Nanobody substitutions against ribosome-binding factor A

The target is ribosome-binding factor A from Bacillota: MNNKRINRISEEVKKALSYIISNDLKDPRISPMTSVTHVDVTGDLRYAKVYISVLGNEREKDNTIKGLESAKGFIRNEIGDKVDLRYIPEPIFQLDESIERGIYMSKLIDKVNKKDKRGSTDE

The starting nanobody is: EVQLVESGGGLVQPGGSLRLSCAASGFTFSSYSMYWVRQAPGKGLEWVATIRVSGSSTYYVDSVKGRFTISRDNAKKSLYLQMNSLRAEDTAVYYCARIETIYDYYTGEYEAELYRGQGTLVTVSS

Computed backbone of the complex, before any changes:
């Protein structure tokens, strides 16, 4: 399997997962503020590494991962309905925490600070 | 309501040290990653350091690595920044912050919620 095909499959799976997570899951553990940032399908097509962004504290993030893992079978079936693949890779859900330690953090906080123009907590 | 109160700033000579403190209230401190950010005169906000909830994972902007240490005490709801080998370029207002980010699939961009205090001024000058 060449890299172009793997990347296309990963992109197709990402689109399907984004829809499924936004529209098709009802588990209250899954935060409505959940987004798929990236999908890496393995070269053997057995697994899809799914990176998840969740707005909230660590408990909300952990609960979202638990909810997604609990729905793994349903999610895999829904991917099969939306993407024409011979093999439906098994999703592996994990938090995407790369932004918390990167140069992007400075850009984000500067943007938000200028927009809000509040420099402190108010009463 | 989230409150963050920074302290420990002051005037120090190059090569000196300061320890900043932050008292947190109005939220479950132990459940959030915490940050130090700073703003030099006339500049934008700059990320300085991150500490995860357990305290074992810490990250620093390259310019402060080896000189600054972020720490937390979850029982005291407190965040700290030990600053050693200070340089003139470290002069800034330092803010204790709680930051949450979210990726928007449709725009391909990150958004953030920023909570910070009034800040504490650190001046490094001879």
């Amino acid at each position: 399997m060449n890299n172009k095909r793997i990347n296309r499959i990963s992109e197709e799976v990402k689109k399907a997962l984004s829809y499924i997570i936004s529209n098709d899951l009802k588990d209250p553990r899954i935060s409505p503020m959940t987004s798929v940032t990236h999908v890496d399908v393995t070269g053997d097509l057995r697994y899809a590494k799914v990176y998840i962004s969740v707005l909230g504290n660590e408990r909300e993030k952990d609960n979202t991962i638990k909810g997604l893992e609990s729905a793994k079978g349903f999610i895999r079936n829904e991917i099969g309905d939306k993407v024409d693949l011979r093999y439906i890779p098994e999703p592996i859900f994990q938090l995407d925490e790369s932004i918390e330690r990167g140069i992007y953090m400075s850009k984000l906080i500067d943007k938000v600070n200028k927009k809000d123009k509040r420099g402190s907590t108010d009463e | 309501e989230v409150q963050l109160v920074e302290s420990g700033g002051g005037l120090v000579q190059p090569g000196g040290s300061l320890r900043l403190s932050c008292a947190a209230s109005g939220f479950t401190f132990s459940s959030y990653s915490m940050y130090w950010v700073r703003q030099a005169p006339g500049k934008g906000l700059e990320w300085v350091a991150t500490i995860r909830v357990s305290g074992s994972s810490t990250y620093y902007v390259d310019s402060v690595k080896g000189r600054f240490t972020i720490s937390r005490d979850n029982a005291k709801k407190s965040l700290y920044l030990q600053m050693n080998s200070l340089r003139a370029e470290d002069t800034a207002v330092y803010y204790c912050a709680r930051i949450e980010t979210i990726y928007d699939y449709y725009t391909g961009e990150y958004e953030a919620e920023l909570y910070r205090g009034q800040g504490t001024l650190v001046t490094v000058s001879s």

The site has two main parts. A target helix carrying Met105, Leu108 and Ile109 lies against the nanobody's framework and its third binding loop, CDR3. Beside it, the target strands around Ser35 and Ser53 meet CDR3, while the stretch through target Asn57 and Glu58 meets CDR1 and CDR2.

All structures and binding outcomes here come from computation, not experiment. Numbering runs sequentially along each chain rather than by an antibody scheme. Every substitution is in the nanobody, and each mutant is compared with the parent sequence, the best design up to that point.

Glu100 in CDR3 only grazes target Leu55 and Gly56. Would Glu100 to Leu leave binding unaffected? No, predicted binding rises sharply. The leucine packs against target Gly56, and it probably helps by putting a nonpolar side chain where a charge had no evident partner. Leu100 joins the parent sequence.

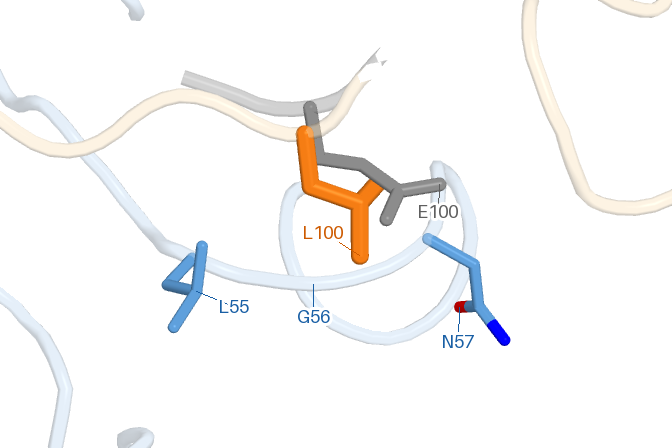
Glu100 to Leu, with the old side chain gray, the new one orange, and target Leu55, Gly56 and Asn57 blue. Dashes in these pictures mark polar contacts in a single prediction; the text goes by what most predictions agree on, which may be fewer bonds.

Tyr110 rests on target Ile99, Tyr104 and Leu108, and the nanobody's Ala112 touches that same leucine. In what direction, if any, would Tyr110 to His with Ala112 to Tyr move predicted binding? Steeply downward. No reliable complex emerges. Lost hydrophobic contact or crowding could each be responsible.

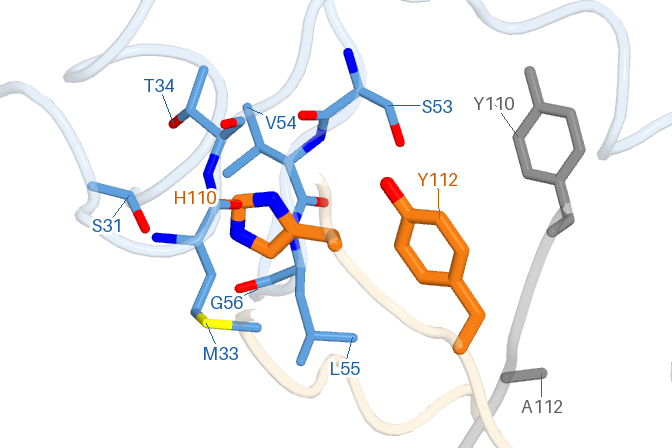
Tyr110 to His and Ala112 to Tyr, overlaid on the parent pose near target Met33, Ser53 and Leu55.

Is the single mutant Tyr110 to Asn, which replaces that same helix-facing ring, predicted to be the better binder? No, it is predicted to be far worse, and its placement is uncertain. A small polar amide probably cannot cover the hydrophobic patch as tyrosine does.

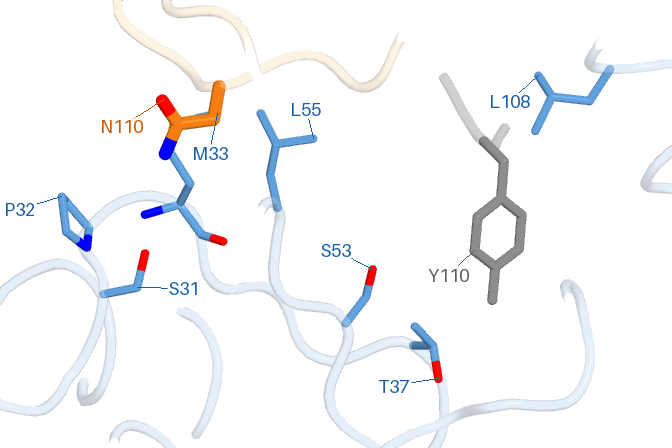
Tyr110 to Asn, overlaid on the parent pose near target Met33, Leu55 and Leu108.

Arg52 forms salt bridges with target Glu58 and Glu97, while the nanobody's Thr101 touches target Ile99. How does Arg52 to Tyr with Thr101 to Asp fare against the parent sequence? It fares much worse in the prediction, with no dependable pose. Losing the salt bridges and bringing a charge to a nonpolar surface are both plausible costs.

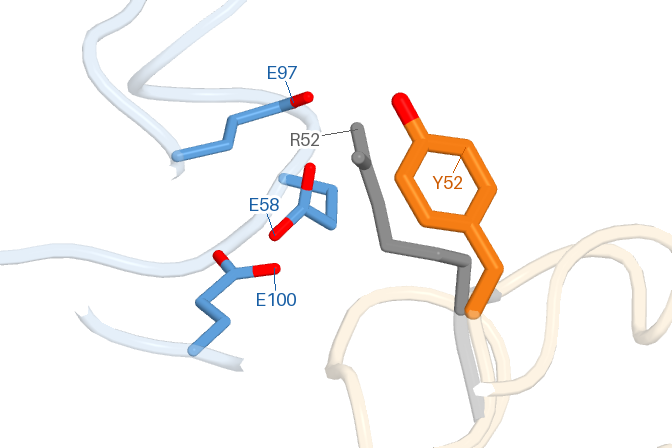
Arg52 to Tyr, overlaid on the parent pose beside target Glu58, Glu97 and Glu100.

Would Thr101 to Leu, changing only that neighbor of target Ile99, bind less well than the parent sequence? Yes, it is expected to bind far less well. The model finds no convincing arrangement. Leucine suits nonpolar surroundings, so its size or shape may be the problem.

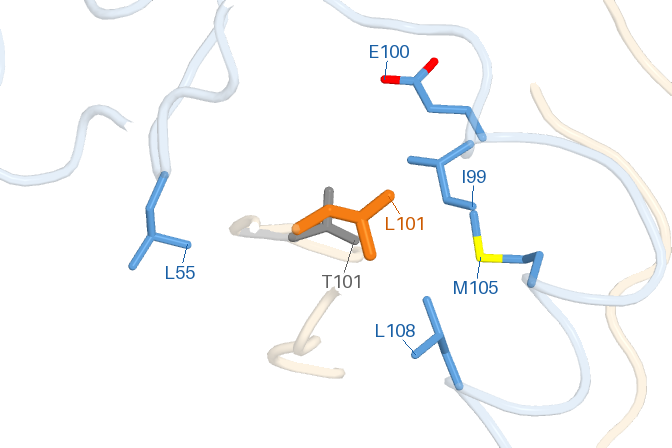
Thr101 to Leu among target Leu55, Ile99, Met105 and Leu108.

Ser31 touches target Asn57 and shares a backbone hydrogen bond with target Glu58, while the nanobody's Tyr105 lies on target Lys14 and Ser18. Is it true that Ser31 to Phe with Tyr105 to Leu would leave binding unaffected? No, predicted binding drops heavily. Phe31 keeps the old contacts and reaches target Arg59, but Leu105 only brushes the target. Tyr110 gains a hydrogen bond to target Asp96, while framework Leu45 and Trp47 lose theirs to the target helix. Looser packing in these places may outweigh the gains.

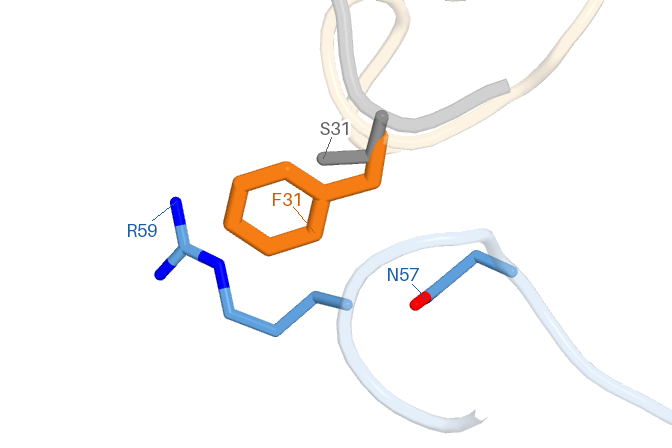
Ser31 to Phe beside target Asn57 and Arg59.

Tyr32 leans on target Asn57. Which way, if any, would Tyr32 to Ala move predicted binding? Far downward, leaving no trustworthy pose. The ring may both cover that asparagine and support the shape of CDR1, which a methyl group could hardly do.

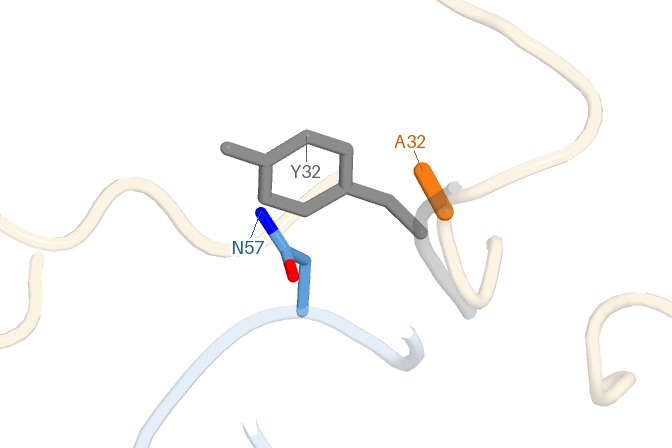
Tyr32 to Ala beside target Asn57.

Tyr103 makes backbone hydrogen bonds with target Ser35 and Ser53 and lies against target Val36 and Thr37, while the nanobody's Tyr110 covers the helix. Is Tyr103 to Trp with Tyr110 to Gly predicted to bind better? No, much worse, with the complex unresolved. Losing the Tyr110 ring might suffice, judging by the asparagine mutant, so tryptophan's own effect is unknown.

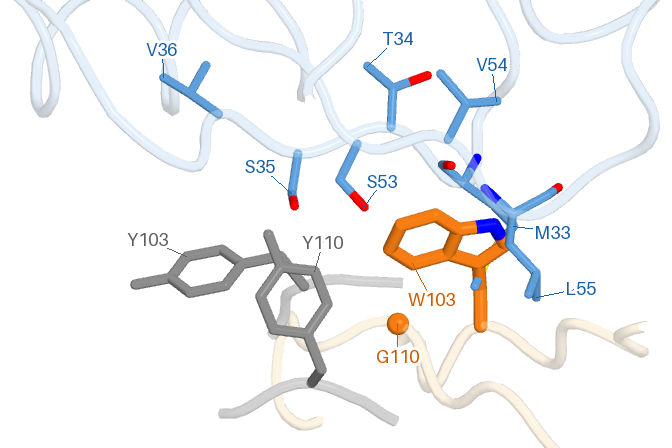
Tyr103 to Trp and Tyr110 to Gly, overlaid on the parent pose near target Ser35, Val36 and Ser53.

Leu114, late in CDR3, contacts target Val112. How does Leu114 to Ser compare with the parent sequence? It is predicted to fare far worse and cannot be placed reliably. Serine presumably gives up hydrophobic packing that holds the loop's base against the helix.

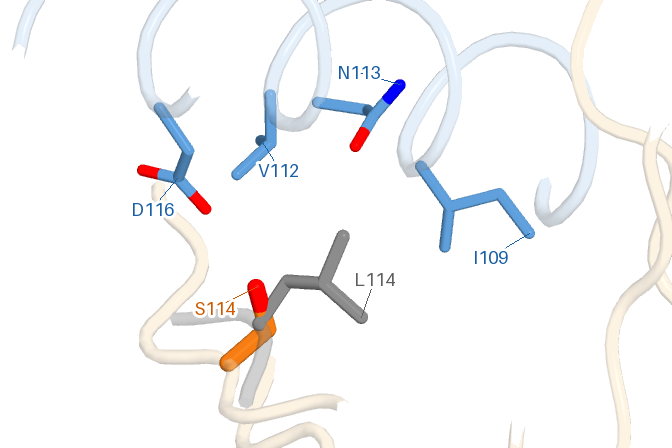
Leu114 to Ser, overlaid on the parent pose near target Ile109, Val112 and Asn113.

Ser33 makes only glancing contact with target Glu58. Would Ser33 to Thr bind less well? Yes, modelled binding is far weaker, with no settled pose. So slight a contact does not explain the loss, though the added methyl may lack room.

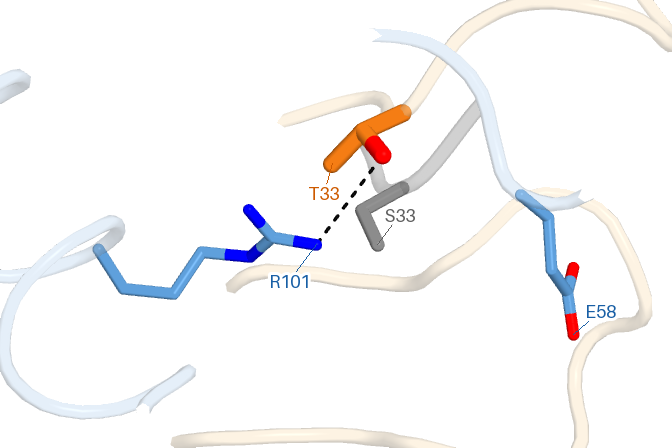
Ser33 to Thr near target Glu58 and Arg101.

Thr101 meets target Ile99, and the nanobody's Tyr103 holds the target strands. Would binding be unaffected by Thr101 to Ile with Tyr103 to Gln? No, it is predicted to fall steeply, and no clear binding mode appears. Extra bulk at 101, the missing ring at 103, or both could be the cause.

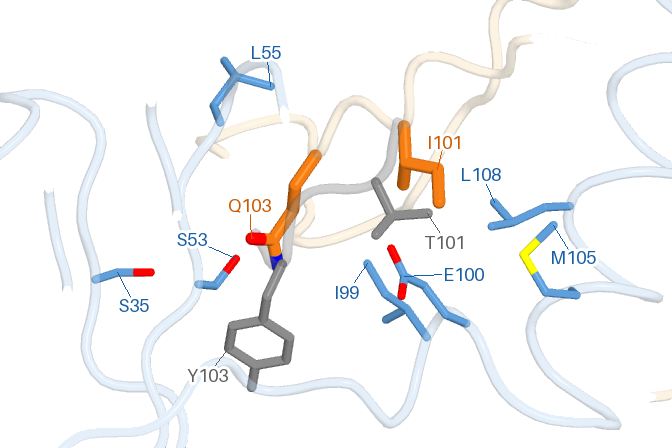
Thr101 to Ile and Tyr103 to Gln with target Ser35, Ser53, Ile99 and Met105.

In what direction would Tyr103 to Thr alone, at that same strand contact, move predicted binding? Sharply downward, without a credible pose. Although the parent's hydrogen bonds here involve backbone, the side chain appears to matter, perhaps because its packing on target Val36 and Thr37 keeps them aligned.

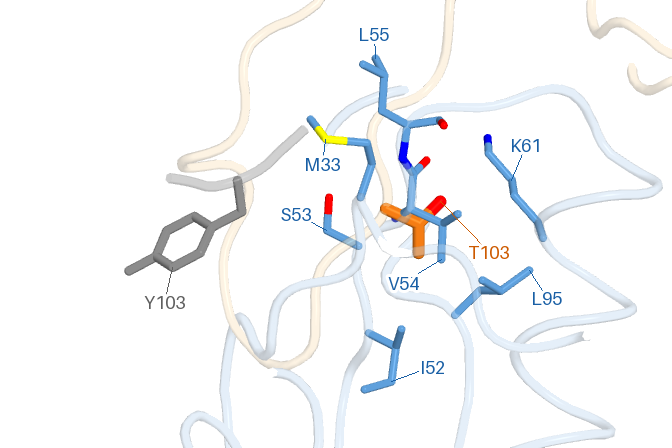
Tyr103 to Thr, overlaid on the parent pose near target Met33, Ser53 and Val54.

Is Ser33 to Gly, which removes the side chain skimming target Glu58, predicted to give a better binder? No, a far worse one. Glycine has no lasting target contact, and nanobody Val37, Leu45 and Leu100 lose interactions with target Ile109, Asp110 and Gly56, respectively. Since threonine also loses, this position may need serine's particular size to seat the loops.

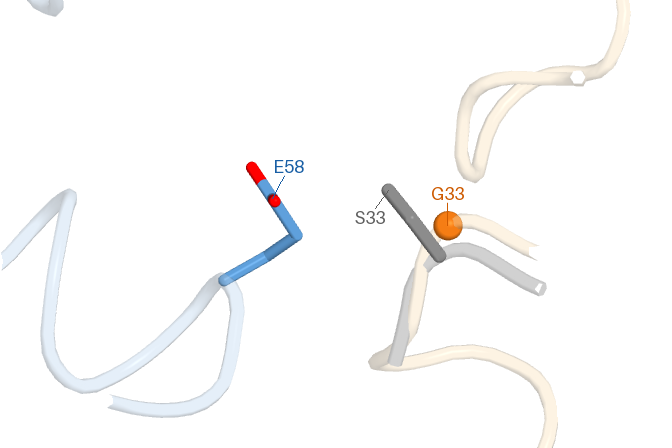
Ser33 to Gly near target Glu58.

Arg52 pairs with target Glu58 and Glu97, and the nanobody's Glu113 rests against target Leu55. How does Arg52 to Tyr with Glu113 to Asp fare? Much worse by computation, with its position on the target in doubt. The lost salt bridges are again suspect, but the shorter aspartate may also contribute.

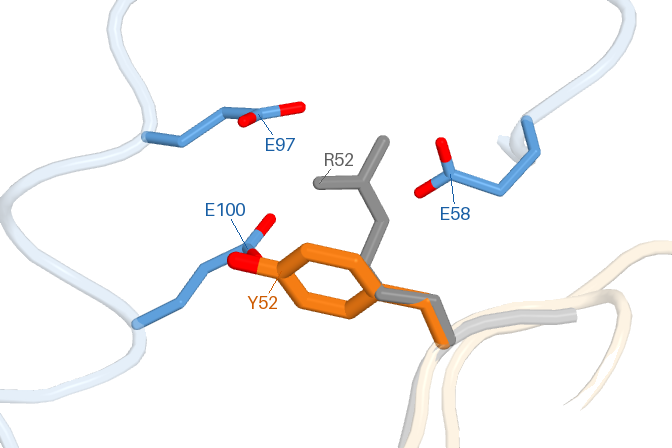
Arg52 to Tyr, superimposed on the parent pose with target Glu58, Glu97 and Glu100.

Ser31 adjoins target Asn57 and Glu58, while the nanobody's Ile102 lies along target Ser53, Val54 and Leu55. Would Ser31 to Gly with Ile102 to Thr bind less well? Yes, far less well in the prediction, which offers no firm pose. Glycine may loosen CDR1, and threonine offers the strand less nonpolar surface.

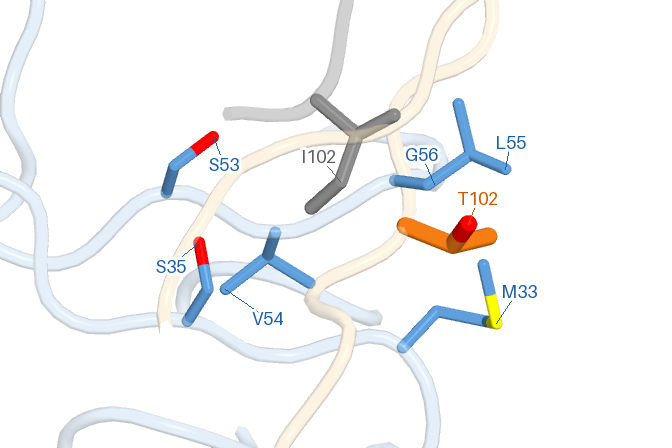
Ile102 to Thr, overlaid on the parent pose near target Ser53, Val54 and Leu55.

At those same contacts, would Ser31 to Asp with Ile102 to Leu leave binding unaffected? No, predicted binding rises. Both residues keep the earlier contacts, while Asp31 adds a salt bridge to target Arg59 and Leu102 reaches target Met33. Charge pairing, broader packing or both could explain the gain. Both substitutions enter the parent sequence.

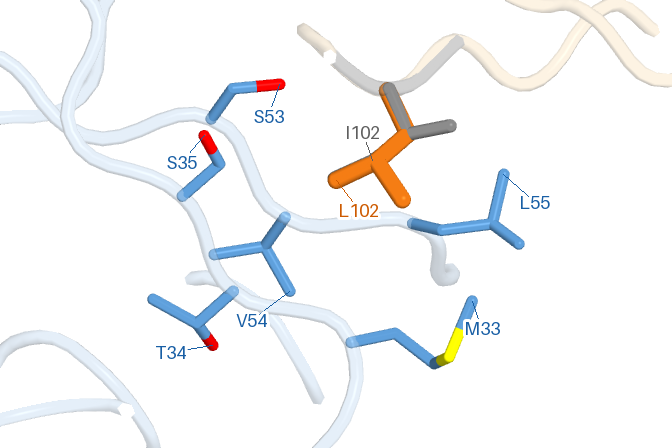
Ile102 to Leu among target Met33, Ser53, Val54 and Leu55.

Thr101 still touches target Ile99, and the nanobody's Glu109 forms a salt bridge with target Lys111. Which way would Thr101 to Ser with Glu109 to Arg move predicted binding? Far downward, with no reliable complex. Arginine probably repels the lysine, and serine lacks threonine's methyl for packing, but their effects cannot be separated.

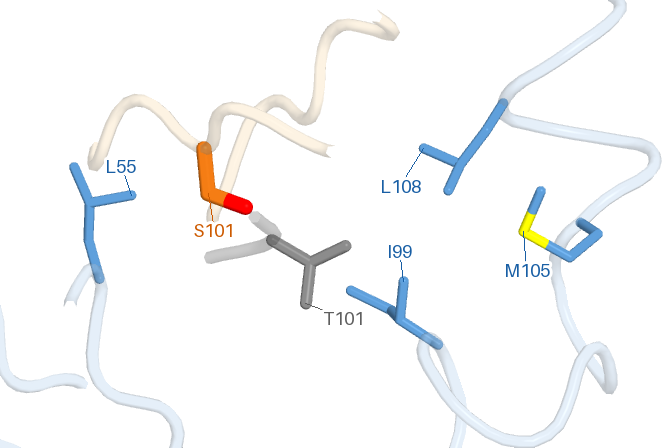
Thr101 to Ser among target Leu55, Ile99, Met105 and Leu108.

The best design of the series carries Ser31 to Asp, Glu100 to Leu and Ile102 to Leu. It is predicted to bind far better than the start, though confidence in its modelled interface is only moderate.

Its sequence is: EVQLVESGGGLVQPGGSLRLSCAASGFTFSDYSMYWVRQAPGKGLEWVATIRVSGSSTYYVDSVKGRFTISRDNAKKSLYLQMNSLRAEDTAVYYCARILTLYDYYTGEYEAELYRGQGTLVTVSS

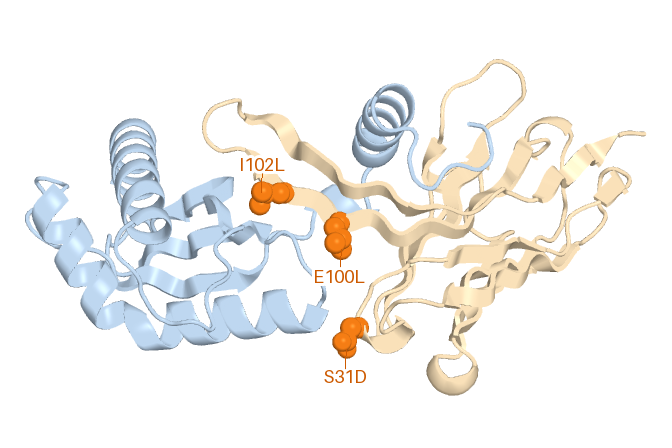
The final complex, with the target pale blue, the nanobody pale orange, and its Asp31, Leu100 and Leu102 side chains as orange spheres.

What does this target want from a binder? The predictions favor a largely nonpolar CDR3 surface, with leucine at 100 against target Gly56, tyrosine at 103 on the strands, and tyrosine at 110 and leucine at 114 along the helix, which framework Val37, Leu45 and Trp47 also cover. They favor Asp31 and Leu102 as a pair. Matched charges surround this packing: nanobody Asp31 faces target Arg59, nanobody Arg52 faces target Glu58 and Glu97, and nanobody Glu109 faces target Lys111, although no single substitution isolates these bridges.

The predictions argue against trading the rings at nanobody positions 32, 103 and 110 for small side chains, and against glutamate at 100 or serine at 114. They also favor keeping Ser33 and Thr101, small hydroxyl-bearing residues for which every mutant tried, whether larger or smaller, ranks far lower.